Engineer: The target is a putative hydrolase of the HAD superfamily: MSGPSVDAVLWDADGVLQHTPPEVWGLATTVVAQFPGALRGAPIDEASIRRAADAVGLGDRIDDVLSVWWTFDVLAPSLATVAQVRAAGTRCYLATNQDAYRAACMRDKAPYDDLLDGAYYSCDVGVAKPDPAFFVHIATDLGIAPERLLFLDDQPANVDGARRAGLNAECWTHSEGLPRLLDVFERYGVGADRAL

The starting design is a 92-residue minibinder: MDEERKEELRLKLLEIAGKVAYKAVYEGTATREDVEEAREELDDVVEGLKELGIEVKLPPLDEEGVAPDVSDYAKEQAKKLLEQAREVAKKL

Where do they meet?

Analyst: Mainly the binder's first helix lies along target residues Trp25 to Leu39, while its third helix reaches target Ala55 and Val56. All structures and binding outcomes here are computed predictions, not measurements.

Engineer: What does L14Y do, in the first helix?

Analyst: It is predicted to be severely damaging. Binder Leu14 rests against target Leu58 and makes a backbone hydrogen bond to target Thr30. With tyrosine, no reliable complex emerges, perhaps because the ring is too bulky.

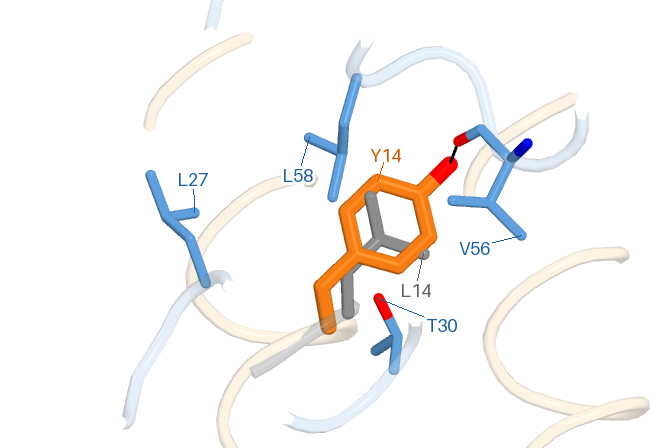
L14Y near target Leu27, Thr30, Val56 and Leu58, with the old side chain gray, the new one orange and target residues blue. Each close-up shows one of several predicted models, with close polar atoms joined by dashes; the text goes by what most predictions agree on, which may be fewer bonds.

Engineer: And Y22F, further along that helix?

Analyst: That is predicted to be neutral, so the starting design stays. Either ring contacts target Trp25, Thr29 and Val32, suggesting that the hydroxyl adds little here.

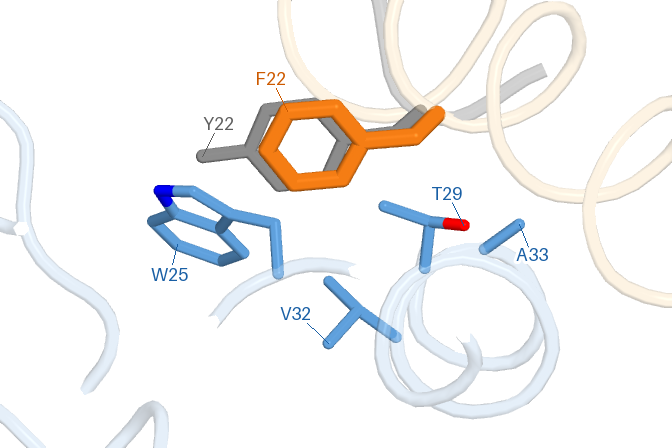
Y22F beside target Trp25, Thr29, Val32 and Ala33.

Engineer: How does E15V fare?

Analyst: Computed binding goes down. Binder Glu15 lies against target Gly26, whereas the valine candidate cannot be placed with confidence. Valine's branching and lack of polarity may suit this helical position poorly.

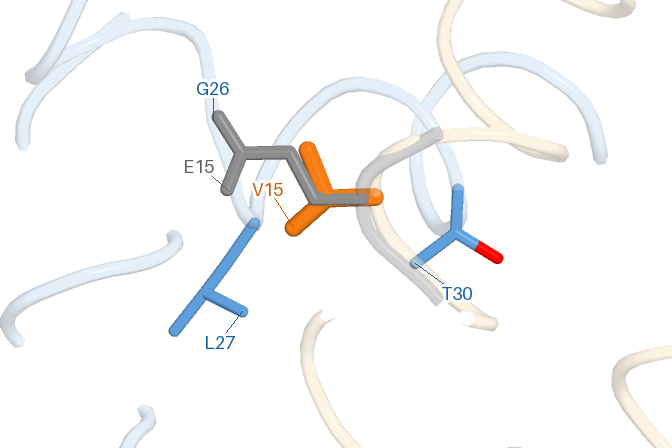
E15V with target Gly26, Leu27 and Thr30.

Engineer: What about E15W?

Analyst: Predicted affinity falls sharply, and again the binding arrangement is uncertain. Both hydrophobic replacements lose, so the spot facing target Gly26 may prefer a polar side chain.

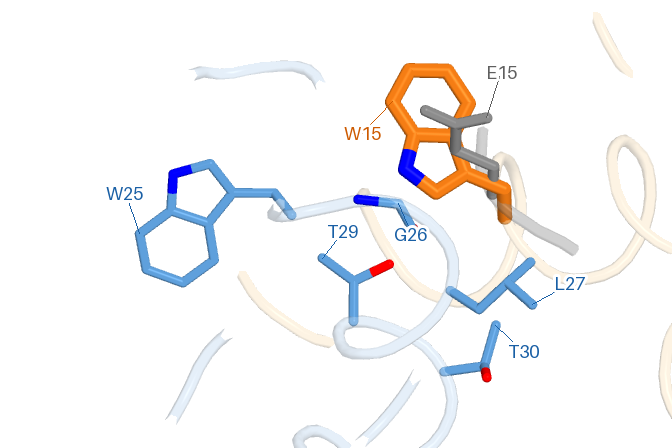
E15W near target Trp25, Gly26, Leu27 and Thr30.

Engineer: What happens with Y26N, near the end of the first helix?

Analyst: It is predicted to be beneficial and becomes the best design so far. Binder Tyr26 touched target Val32, Phe35 and Leu39 and hydrogen-bonded to Asp99. Asparagine instead bonds to the backbone of target Val32 and Phe35, and its own backbone bonds to target Arg40. The short amide seems well matched to those backbone groups. Elsewhere, binder Glu7 gains a salt bridge to target Arg61, while binder Tyr22 loses target Trp25 and Thr29.

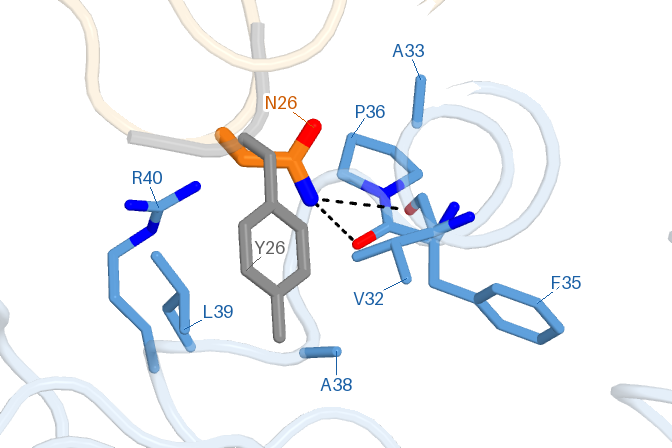
Y26N among target Val32, Phe35, Leu39 and Arg40.

Engineer: And G28H, in the following loop?

Analyst: Computed binding goes up, and the substitution is kept. Binder Gly28 had no lasting contact, but histidine lies against target Arg40 and hydrogen-bonds to it, plausibly through an unprotonated ring nitrogen. Binder Asn26 also gains packing with target Val32 and Leu39.

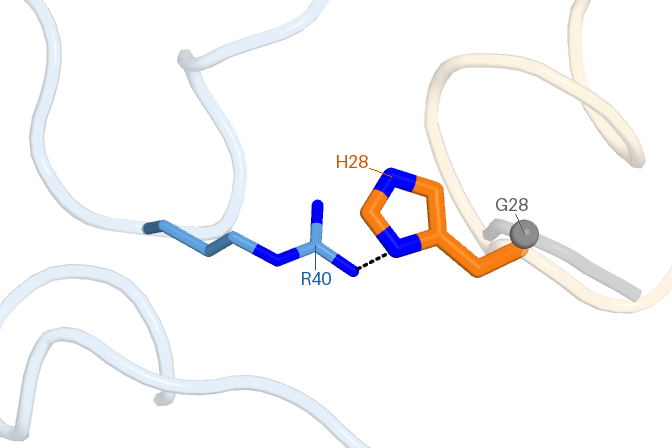
G28H beside target Arg40.

Engineer: What do L11D, G18T and V25D do together?

Analyst: This candidate scores far below the best design so far and has no dependable pose. Binder Leu11 and Val25 covered target Leu27 and Pro36 respectively, while binder Gly18 just grazed target Thr29 and Thr30. Charges at nonpolar contacts could hurt, as could crowding at position 18, but the effects cannot be separated.

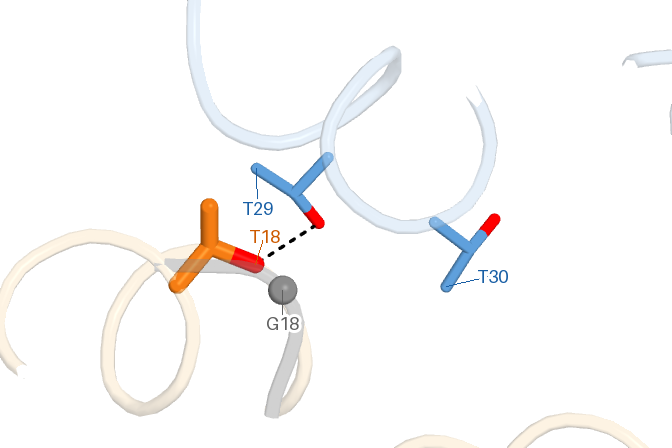
G18T facing target Thr29 and Thr30.

Engineer: And G18Q with N26W?

Analyst: The pair is predicted to be strongly deleterious, leaving the complex uncertain. Tryptophan removes the amide that bonded to the backbone of target Val32 and Phe35, and glutamine adds bulk near target Thr29 and Thr30. Either could be responsible.

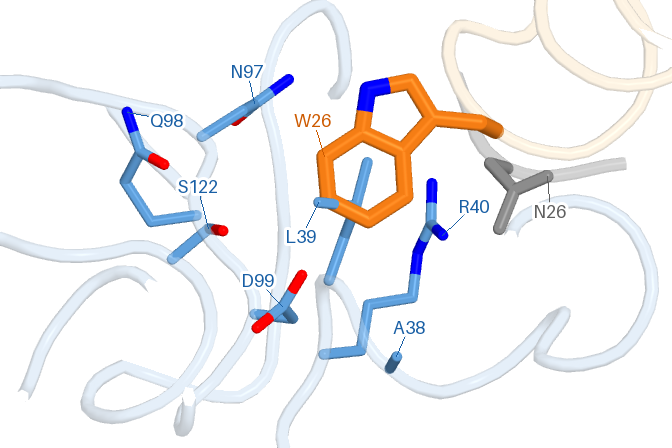
N26W laid onto the earlier design's pose, near target Leu39, Arg40 and Asp99.

Engineer: How about E15N with R86L, which is in the third helix?

Analyst: Predicted affinity rises, and both carry forward. Binder position 15 still touches target Gly26, and position 86 still touches target Val56. Leucine may suit that nonpolar valine better than arginine does, though this candidate alone cannot assign credit.

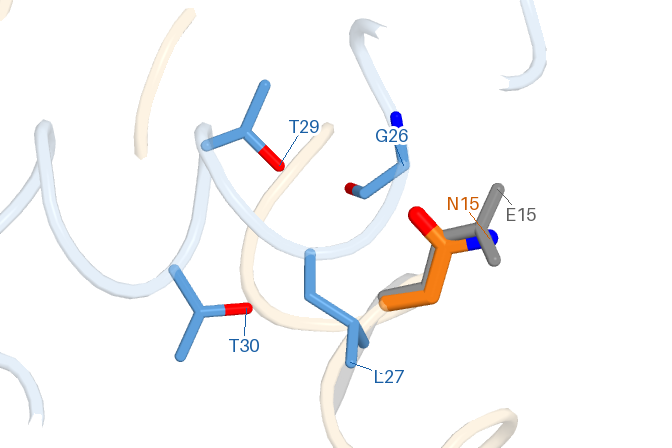
E15N with target Gly26, Leu27, Thr29 and Thr30.

Engineer: What does A21F do, back in the first helix?

Analyst: Computed binding goes down steeply. Binder Ala21 only brushes target Ala33, and phenylalanine yields no convincing placement. The light contact probably marks a gap too narrow for a ring.

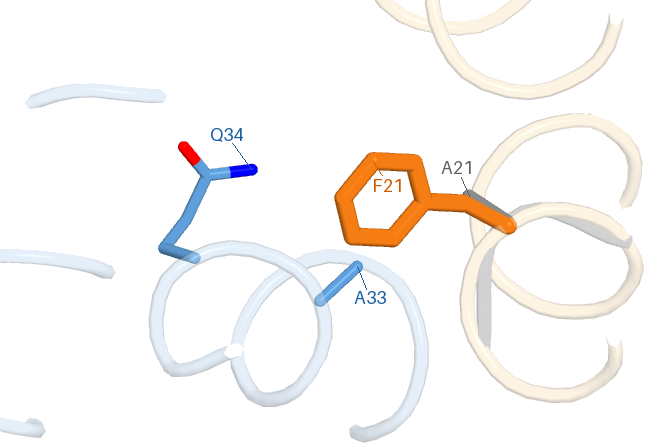
A21F laid onto the earlier design's pose, beside target Ala33 and Gln34.

Engineer: And R10P?

Analyst: It is predicted to be very damaging. Binder Arg10 hydrogen-bonded to the backbone of target Gly57, despite the like charge of target Arg61 nearby. Proline holds no stable contact. Binder Glu7 also loses its salt bridge, and binder Leu14 loses target Thr30 and Leu58, consistent with proline distorting the first helix.

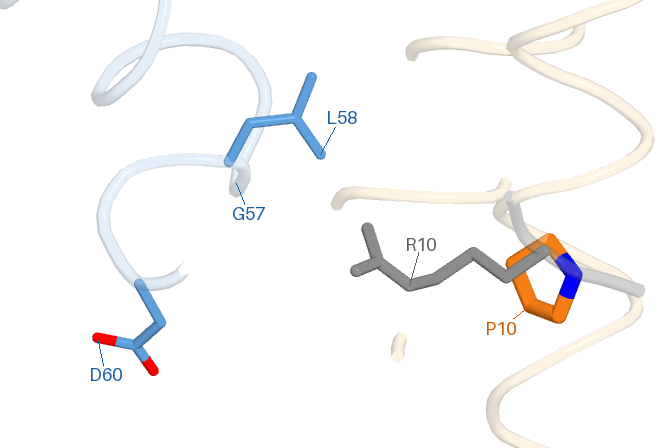
R10P near target Gly57, Leu58 and Asp60.

Engineer: What if N15E restores the glutamate?

Analyst: That is predicted to be neutral, so Asn15 stays. Both polar residues contact target Gly26. This points to R86L as the source of the earlier paired gain.

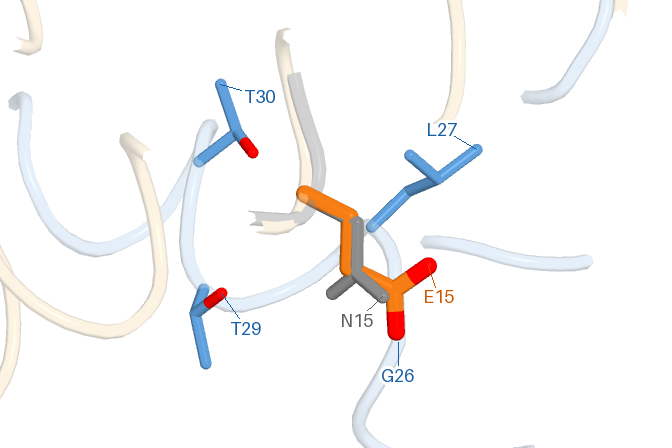
N15E with target Gly26, Leu27, Thr29 and Thr30.

Engineer: How does H28W compare?

Analyst: It scores below the best design so far. Tryptophan still leans on target Arg40, but the hydrogen bond is gone, probably because its ring nitrogen cannot accept one.

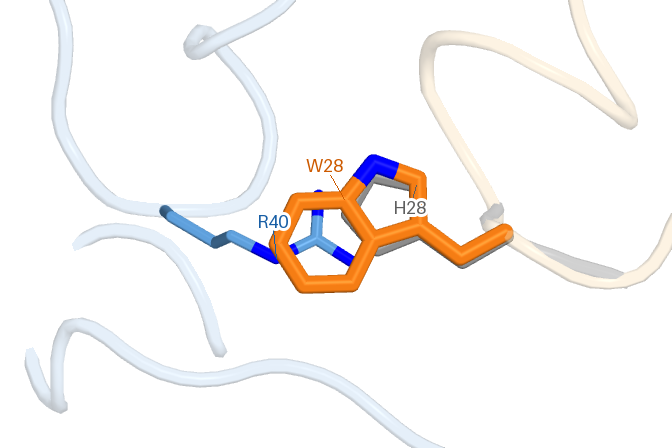
H28W beside target Arg40.

Engineer: And H28Y?

Analyst: Predicted affinity falls here too, so His28 stays. Tyrosine touches target Arg40 without bonding to it, and binder Val25 loses target Pro36. A ring alone apparently cannot replace histidine's hydrogen bond.

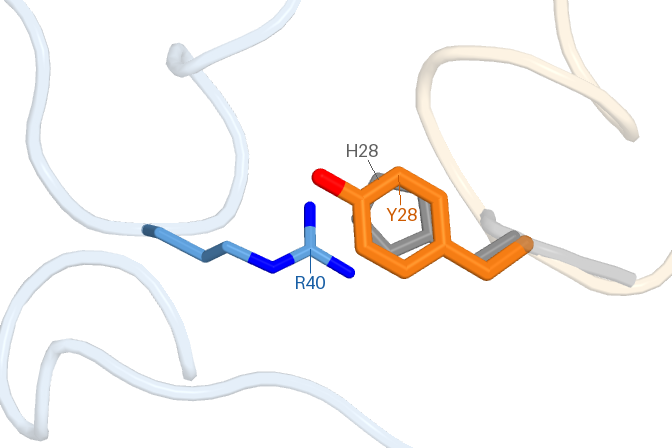
H28Y beside target Arg40.

Engineer: What about combining N15E, Y22F and the loop substitution G65D?

Analyst: The combination is predicted to be advantageous, and all three are kept. The contacts do not explain why. Binder position 15 still meets target Gly26, position 22 still meets target Thr29 and Val32, and position 65 has no persistent contact either way. The first two substitutions were neutral separately, Y22F in an earlier design, but G65D never appears alone, so the credit stays open.

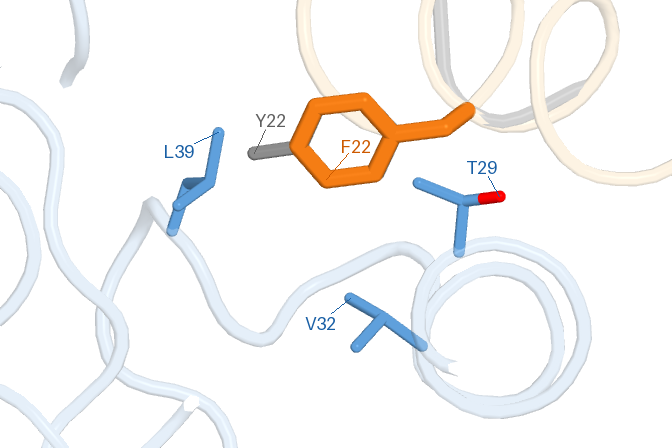
Y22F near target Thr29, Val32 and Leu39.

Engineer: And L86I?

Analyst: It is predicted to be tolerated, with no clear gain, so Leu86 stays. Both isomers contact target Val56. Binder Arg10 gains a salt bridge to target Asp60 and binder Lys90 reaches target Ala55 and Val56, while binder Lys19 loses packing against target Thr29.

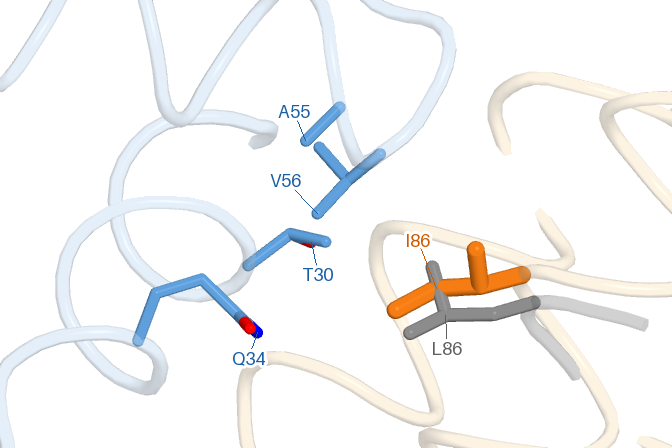
L86I with target Thr30, Gln34, Ala55 and Val56.

Engineer: Which design is best overall?

Analyst: The one carrying Y22F, Y26N, G28H, G65D and R86L, with Glu15 restored. Its predicted binding is far above the start's, and its sequence is: MDEERKEELRLKLLEIAGKVAFKAVNEHTATREDVEEAREELDDVVEGLKELGIEVKLPPLDEEDVAPDVSDYAKEQAKKLLEQALEVAKKL

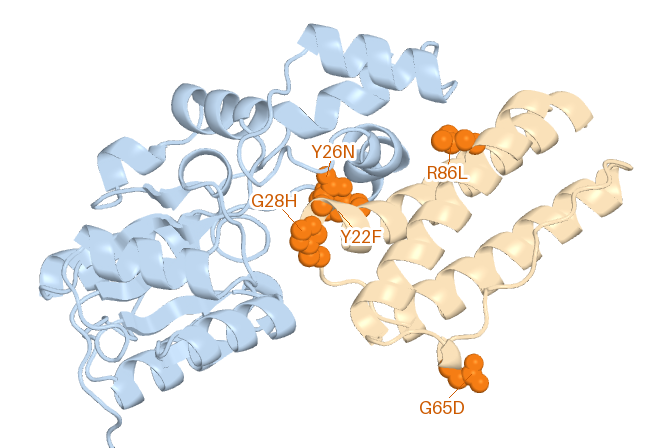
The final complex, with the target pale blue, the binder pale orange and side chains that differ from the start as orange spheres.

Engineer: So what does this target want from a binder?

Analyst: The predictions favor a nonpolar helical face, with binder Leu11 on target Leu27, Leu14 on target Leu58, an aromatic ring at 22 on target Thr29 and Val32, and Val25 on target Pro36. Leucine or isoleucine at binder position 86 suits target Val56.

They also favor hydrogen bonds at both ends of that face: binder Arg10 to the backbone of target Gly57, Asn26 to the backbone of target Val32 and Phe35, and His28 to target Arg40. Binder position 15 does best with polar glutamate or asparagine.

They disfavor proline at binder position 10, large rings at 14 and 21, hydrophobic residues at 15, and tryptophan or tyrosine at 28. On weaker evidence, from combined substitutions only, they also favor keeping glycine at 18 and avoiding aspartate at 11 and 25 and tryptophan at 26.